The target is a DUF1036 domain-containing protein from an unclassified Okeania.

Target sequence: MFKFNFVARLTAITLLATTSIPLISLPAHAKVRGLKVCNDSHERVSVALAKKSGNSWVSSGWWNIDPGDCKKLIDGKVKNRTYGIYARGLRGGVWPRNKPLCVENSRFEYHYADSSCAYGKWVRFNIIRPGKMKYTYRLTPRR

Starting minibinder sequence: DLEKEKLEKIAKKALKSNGYFNDKPYTVTIYLNKKEKTIVIYLQNKDGDSEILIVDLKSGKIIAIIFDDPDFEKSFPEKFKSKFTTEYKISKLK

This is the structural model for those sequences.
Amino acid sequence: MFKFNFVARLTAITLLATTSIPLISLPAHAKVRGLKVCNDSHERVSVALAKKSGNSWVSSGWWNIDPGDCKKLIDGKVKNRTYGIYARGLRGGVWPRNKPLCVENSRFEYHYADSSCAYGKWVRFNIIRPGKMKYTYRLTPRR
Amino acid sequence: DLEKEKLEKIAKKALKSNGYFNDKPYTVTIYLNKKEKTIVIYLQNKDGDSEILIVDLKSGKIIAIIFDDPDFEKSFPEKFKSKFTTEYKISKLK
């Protein structure tokens, strides 16, 4: 019997990551997957992430990253998927592209971030499309 | 009236989709923005937690969730007052 104790928890099926049986999985193969943002600037930054969801965008924030640090924003498959990154430093640093998407100053999740922003603020996200299962987005000193 | 009852139904559906209705009484304040055709649902429990849901009136879909955190403004209703055309305060404790 392959008595995985969570077999009866199919209602936790979104627990695909919980079938990640960490006590079983020996990290024999480095699973270098996901989207990582590294702050190579000299100021603390706050990062918002956007994901394409059907025909609309979902934006969420914030990840705070100290100078010299990195944070993984997505754990899992990123290859051939489209994301947006917006970063704002304490000194007003920006890393722009031209995709306007909605954010909020507080912690947030906008479900239609490309079409409605009556209560938020439009900011310009940098659009990326990773070509591999690992992507590192670097925020370099610019301003 | 019918408008209040309709807004209350929309708010209850949005609360259900976020799992609020099951276990705690909430104070619910609904702010109507007729120009944008949205409502803002300000939830507050007795423990001091709050959350904001922004809902599109036509579709009933949740546009946004704004979470209580250190940057959450205590003046949230005041921050948005200039955007609202009508307020319906529906205090419900469950």

All structures and all gains or losses in binding described here are computed predictions, unconfirmed by measurement.

If the first candidate, with binder Gly60 to Glu and Phe80 to His, is tested, it should come out ahead of the starting design. In helix 2, His80 keeps a ring against target Tyr119 and adds a hydrogen bond to its backbone, which a phenylalanine side chain cannot form. Loop position 60 makes no lasting contact, so the histidine is the likelier contributor. This candidate becomes the working design, the basis for further changes and comparisons.

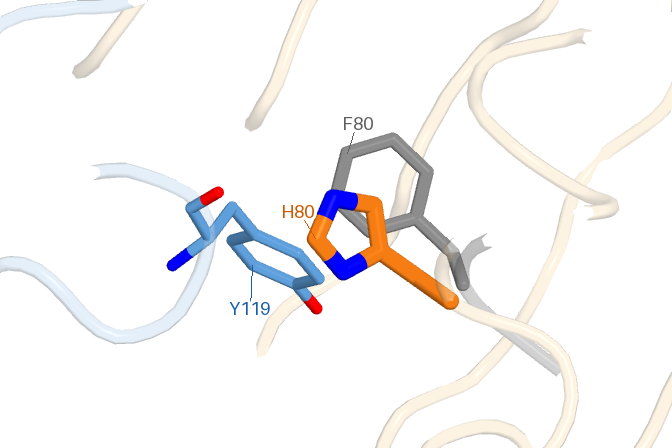
Phe80 to His beside target Tyr119, with the old binder overlaid on the new pose (old side chain gray, new orange, target residues blue). In every panel, a dashed line is a polar contact in that particular model; a bond that most other predictions lack is treated as absent in the text.

The candidate with Tyr20 to Trp, Lys24 to Gly, Glu51 to Asp and Ile63 to Phe is classed as reducing predicted affinity. Only position 63, in strand 4, steadily touches the target. Phe63 preserves backbone pairing with target His111 and packing against target Tyr112, and also reaches target Ser116. Binder Phe67 meanwhile trades a hydrogen bond to target Ser106 for contact with target Phe108. No clear cause emerges, and the changes are dropped.

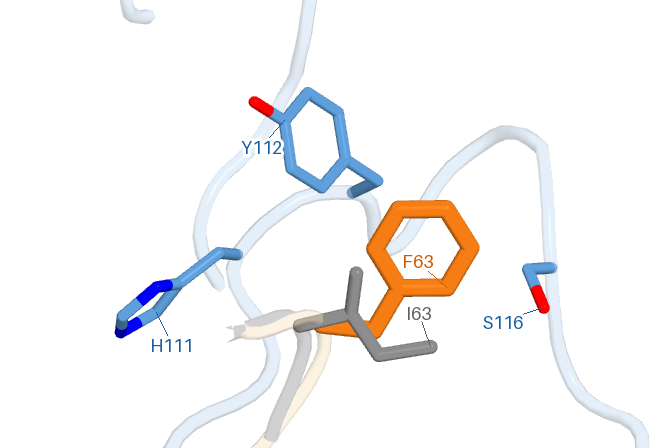
Ile63 to Phe, with target His111, Tyr112 and Ser116.

With Val40 to Ile, Phe67 to Leu, Phe76 to Tyr and Lys83 to Tyr, the binder is predicted to bind less readily. Positions 40, 76 and 83 still meet target Tyr119, and Leu67 still pairs with target Arg107. Tyr76 gains a hydrogen bond to target Glu104, but the binder moves and its Lys79 loses a salt bridge to that glutamate. Extra bulk around the target tyrosine may disturb the fit. The working design stands.

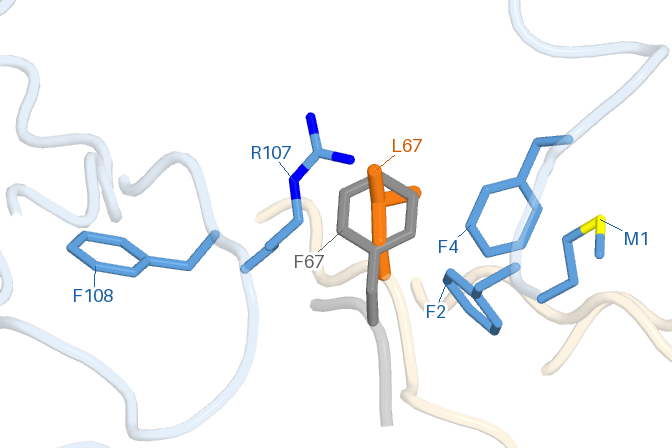
Phe67 to Leu, with target Phe4, Arg107, Phe108 and nearby residues.

Binding is modelled for Tyr20 to Phe, Ile62 to His, Ile65 to Gln and Phe84 to Lys, which together hurt it greatly. His62 still contacts target His111, and Gln65 keeps its backbone bond to target Glu109. Lys84, however, gives up the phenylalanine's contact with target Tyr119, and in the altered pose the His80 hydrogen bond and Lys83 packing there also disappear. Replacing a nonpolar ring with a charge plausibly loosens this cluster. None of the changes is kept.

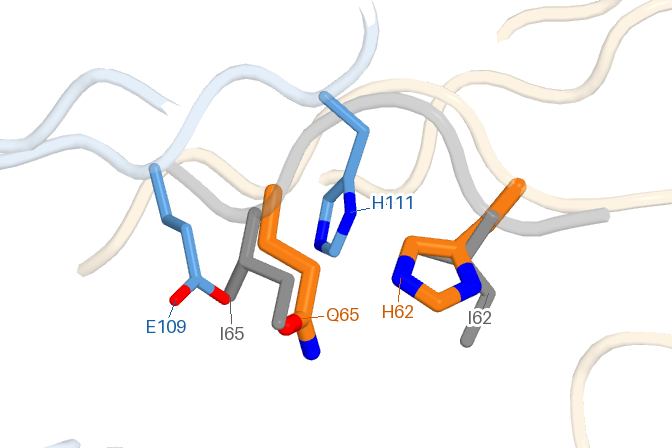
Ile65 to Gln and Ile62 to His, with target Glu109 and His111.

Against the target, the candidate with Phe72 to Leu and His80 to Tyr is expected to perform worse than the working design. Loop residue Leu72 touches target Ser106 as the phenylalanine does. Tyr80 still lies against target Tyr119 but lacks the hydrogen bond to its backbone, suggesting that the smaller imidazole places a polar group better here. Neither change is isolated, and both are discarded.

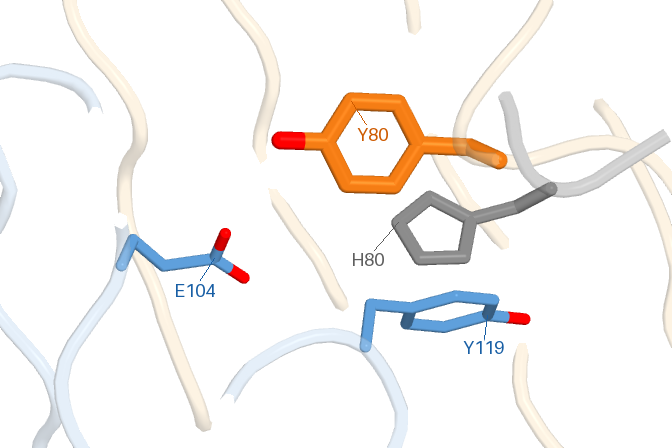
His80 to Tyr, with target Glu104 and Tyr119.

For Ser50 to Ile with His80 to Arg, predicted affinity is sharply down. Position 50, in strand 3, stays out of steady contact. Arg80 loses both the packing and the hydrogen bond at target Tyr119, and the repositioned binder also loses its contacts with target Ser106 and its salt bridge to target Glu104. A long, flexible cation appears to be a poor substitute for a compact ring. The working design is unchanged.

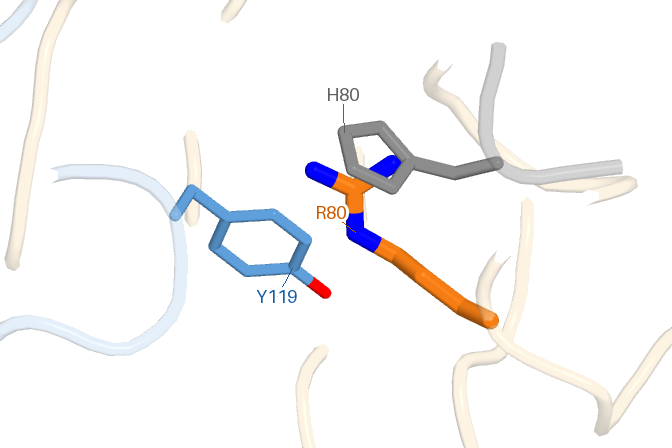
His80 to Arg near target Tyr119, with the old binder overlaid on the new pose.

If Ile62 to Val and Phe84 to Tyr are tested together, the candidate should fall behind the working design. Val62, one carbon smaller, retains the backbone hydrogen bond to target His111 but no longer rests against it. Tyr84 only grazes target Tyr119, perhaps because its hydroxyl is awkward to accommodate. Reduced packing at either loop position could explain the result, and neither change is retained.

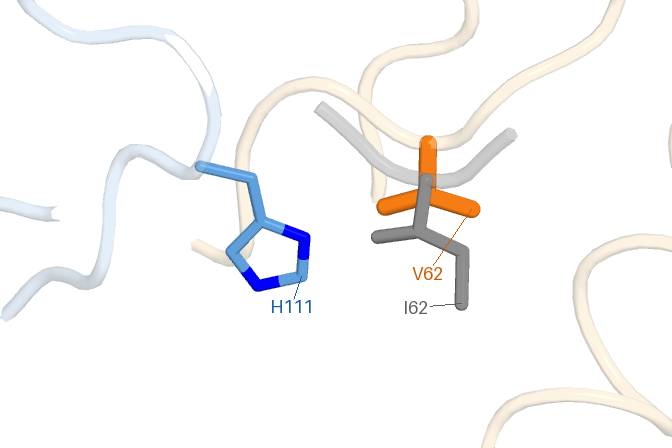
Ile62 to Val beside target His111.

The combination of Asn45 to His, Ser50 to Val, Ile62 to Thr and Phe84 to Trp is computed to be affinity-reducing. His45 loses a marginal contact with target Phe2, and Val50 has no steady partner. Thr62 and Trp84 preserve the contacts with target His111 and Tyr119, respectively, although the binder settles differently and its Phe67 loses the bond to target Ser106. A more polar residue at 62 or a larger ring at 84 may fit less well. The candidate is set aside.

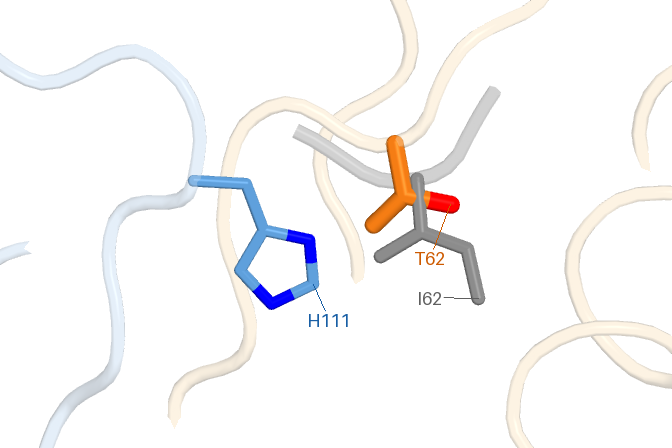
Ile62 to Thr beside target His111.

Carrying Ile54 to Val and Ile66 to Val, the binder is expected to engage the target less readily. Val54 in strand 3 still touches target Tyr119, and Val66 in strand 4 still touches target Glu104, so the contacts do not explain the decline. Each change removes one carbon and could leave the packing looser. Both isoleucines stay.

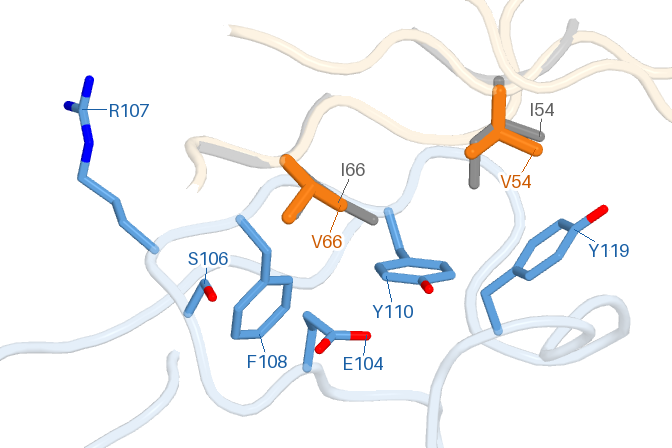
Ile66 to Val and Ile54 to Val, with target residues including Glu104, Tyr110 and Tyr119.

Binding is computed for Asn45 to Tyr, Asp49 to Met, Phe76 to Leu and Lys83 to Leu, which weaken it severely. Positions 45 and 49 lose touch with target Phe2, and Met49 only brushes target Asn5. In helix 2, Leu83 still reaches target Tyr119 but Leu76 does not. The binder also shifts and loses its contacts with target Ser106. Removal of the Phe76 ring is one plausible cause among several, and the set is dropped.

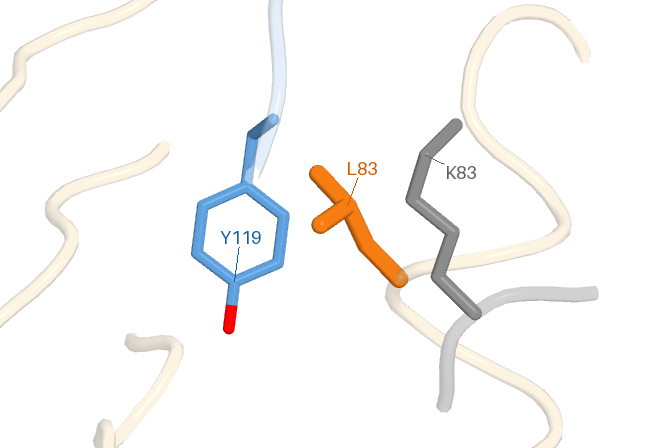
Lys83 to Leu near target Tyr119, with the old binder overlaid on the new pose.

The candidate with Gly19 to Asn, Ala64 to Tyr, Ile65 to Tyr and Phe72 to Ser is predicted to perform far worse than the working design. It cannot be placed reliably on the target, so its contacts are unknown. In the working design, Ala64 sits against target Tyr110 and Ile65 pairs with the backbone of target Glu109. Two large rings here might obstruct the pairing of strand 4, although the loop changes could also contribute. Nothing is carried forward.

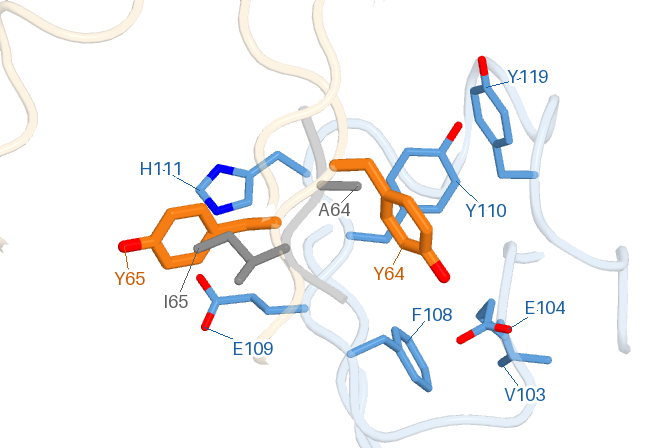
Ala64 to Tyr and Ile65 to Tyr, with target residues including Glu109, Tyr110 and His111.

For Glu5 to Lys, Phe67 to Ala, Asp68 to Val and Pro70 to Glu, predicted affinity is essentially flat. Positions 5, 68 and 70 have no persistent contacts. Ala67 loses the packing against target Arg107 and the bond to target Ser106, but keeps backbone pairing with the arginine and touches target Phe4. The main chain therefore seems to matter more than the ring at this position. The working design is retained.

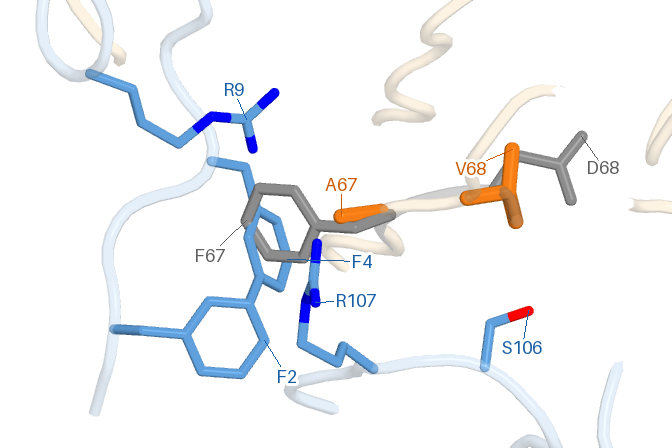
Phe67 to Ala and Asp68 to Val near target Phe4, Ser106 and Arg107, with the old binder overlaid on the new pose.

If Asn33 to Asp, Ile63 to Leu, Ile65 to Leu and Phe72 to Glu are tested together, they should come out ahead of the working design. Asp33 in strand 1 keeps the hydrogen bond to target Tyr119, for which a carboxylate is a good acceptor, and adds packing. Both leucines preserve the backbone pairing of strand 4, and Leu65 now also lies against target Glu109. Binder Lys61 regains contact with target Tyr112. These gains apparently outweigh the loss of position 72's contact with target Ser106 and of the Lys79 salt bridge to target Glu104. No single change can be credited, and all four enter the working design.

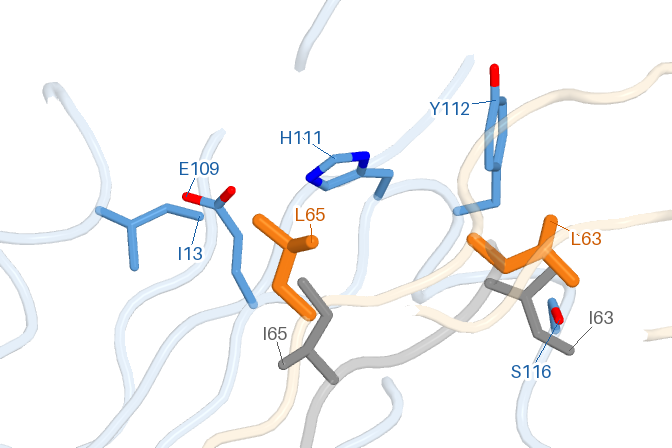
Ile63 to Leu and Ile65 to Leu, with target residues including Glu109, His111 and Tyr112.

Relative to this new working design, Asp47 to Glu, Asp49 to Glu, Phe67 to Ala and Pro70 to Glu are together predicted to be affinity-neutral. Position 47 stays out of contact, Glu49 leaves target Lys3, and Glu70 loses a faint contact with target Met1. Although the binder moves, Ala67 maintains the backbone bonds to target Ser106 and Arg107, again suggesting that the ring is dispensable. The changes are not adopted.

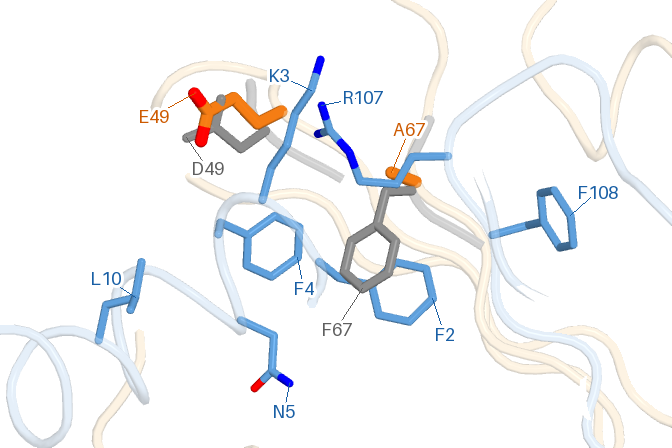
Phe67 to Ala and Asp49 to Glu, with target residues including Lys3, Phe4 and Arg107.

With Tyr20 to Val and Lys83 to Arg, the binder is predicted to bind about as before. The pose adjusts, and the smaller Val20 loses a loop contact with target Phe6. Arg83 remains against target Tyr119 and hydrogen-bonds to the backbone of target Ala118. Like lysine, it offers a long aliphatic stem and a positive tip, which may explain the tolerance. The working design keeps Tyr20 and Lys83.

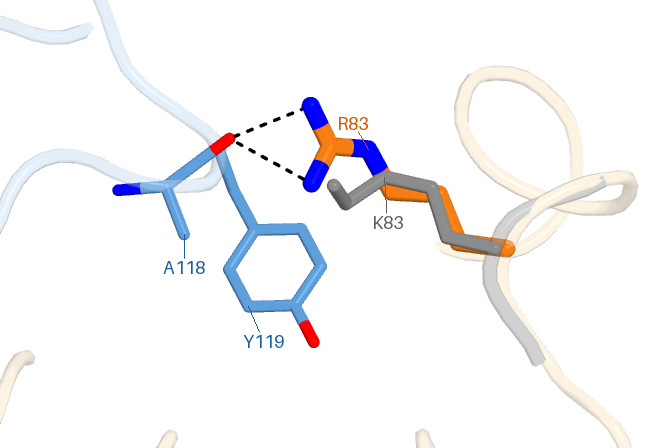
Lys83 to Arg, with target Ala118 and Tyr119.

Binding is modelled for Asp49 to Ser and Ile54 to Val, which together neither help nor hurt it. The binder repositions and Ser49 loses contact with target Lys3, while Val54 still meets target Tyr119. Tolerance of Val54 here hints that Val66 is the costlier half of the earlier valine pair, although the backgrounds differ. Neither change is kept.

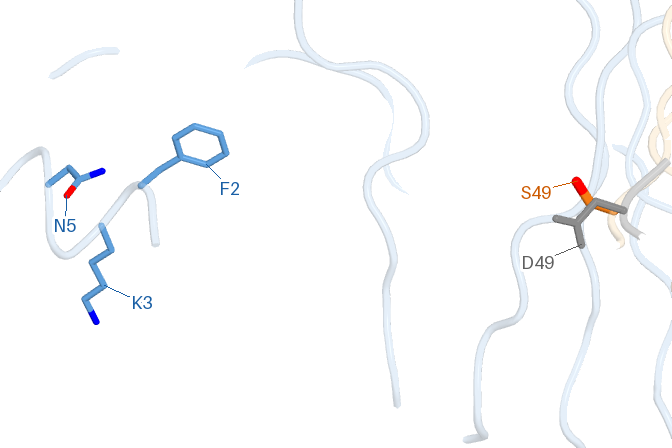
Asp49 to Ser, with target Phe2, Lys3 and Asn5.

Against the target, the candidate with Asp33 to Lys and Glu51 to Ile is expected to do worse than the working design. In a displaced pose, Lys33 loses the hydrogen bond to target Tyr119 and only skims that residue and target Ala118. Ile51 loses contact with target Phe6. The lysine side chain is longer than aspartate or asparagine and cannot accept a hydrogen bond when charged, making position 33 a plausible source of the decline. Both changes are rejected.

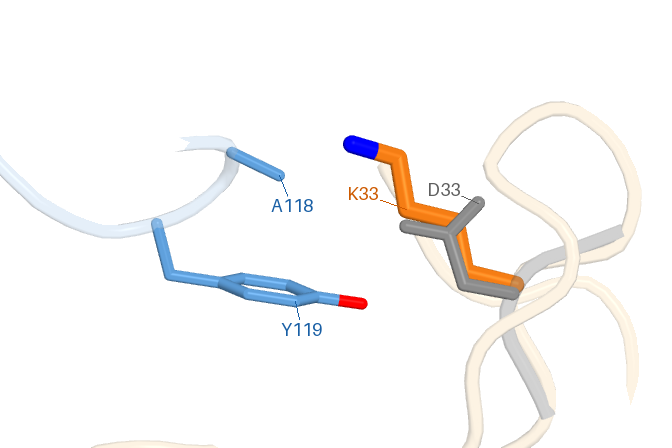
Asp33 to Lys, with target Ala118 and Tyr119.

For Glu51 to Arg with Phe67 to Tyr, computed affinity is about level. Arg51 gives up the contact with target Phe6, while Tyr67 reproduces the phenylalanine's interactions with target Ser106 and Arg107. As the binder shifts, its Lys79 recovers the salt bridge to target Glu104. The lost contact may be minor or may be offset by that bridge. The working design stays as it is.

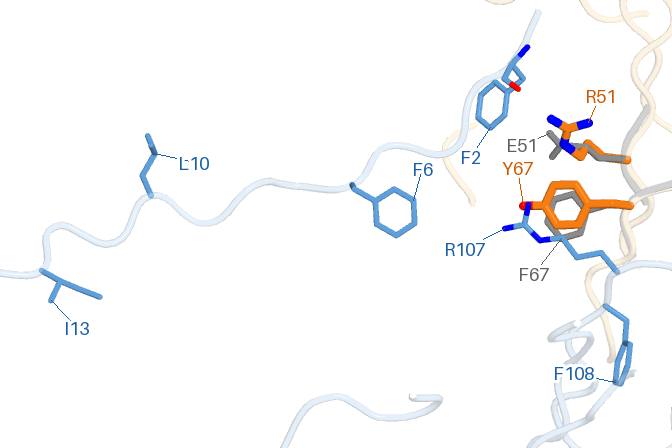
Phe67 to Tyr and Glu51 to Arg, with target residues including Phe6, Arg107 and Phe108.

If Glu51 to Ile, Lys61 to Ile, Ala64 to Glu and Ile66 to Tyr are tested together, the candidate should trail the working design by a wide margin. No dependable bound arrangement emerges. Before the changes, these positions touch target Phe6, Tyr112, Tyr110 and Glu104, respectively. A larger, charged residue at 64 and a bulky ring at 66 could crowd the same face of strand 4, but this remains an inference. The candidate is discarded.

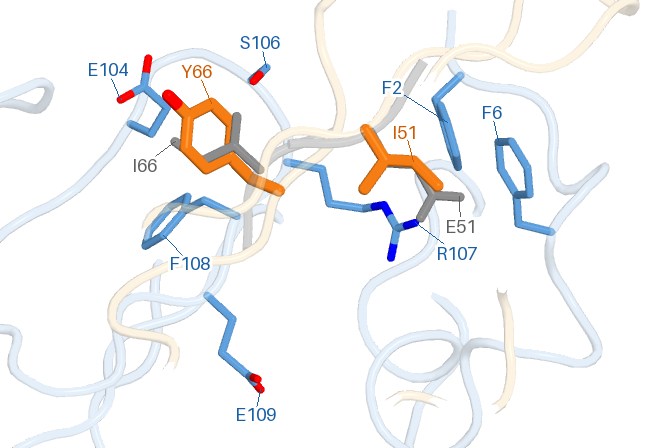
Ile66 to Tyr and Glu51 to Ile, overlaid on the earlier design's pose, with target residues including Phe6 and Glu104.

The best design overall carries Asn33 to Asp, Gly60 to Glu, Ile63 to Leu, Ile65 to Leu, Phe72 to Glu and Phe80 to His. It is predicted to bind better than the starting design, and its interface is modelled with confidence.

Final sequence: DLEKEKLEKIAKKALKSNGYFNDKPYTVTIYLDKKEKTIVIYLQNKDGDSEILIVDLKSEKILALIFDDPDEEKSFPEKHKSKFTTEYKISKLK

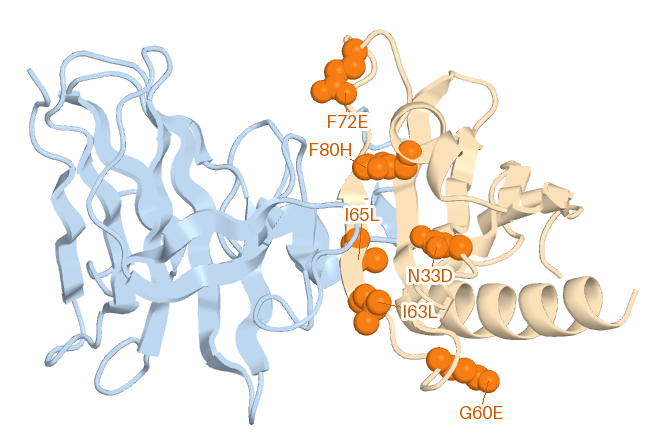
The final complex, with the target in pale blue, the binder in pale orange and side chains that differ from the start as orange spheres.

The predictions favor a binder that pairs a strand with the backbone of target Arg107, Glu109 and His111, here through binder positions 67, 65 and 63. Leucine suits 63 and 65, while 67 accepts alanine, phenylalanine or tyrosine. Alongside them, the favored residues are a small alanine at 64, against target Tyr110, and isoleucines at 62 and 66.

They also favor a close-fitting pocket around target Tyr119. This combines short hydrogen-bonding side chains at binder Asp33 and Thr38, aliphatic ones at Val40 and Ile54, rings at Phe76, His80 and Phe84, and lysine or arginine at 83. His80 still lies against the tyrosine in the final model, although its earlier hydrogen bond is no longer seen. Contacts from binder positions 20, 49 and 51 to the target's amino-terminal segment appear more expendable.

Because every candidate combines changes, these preferences are inferred. Within that limit, the predictions argue against bulk or charge at 64, long positive side chains at 33, 80 or 84, and replacing the phenylalanines at 76 and 84, even with other aromatic residues.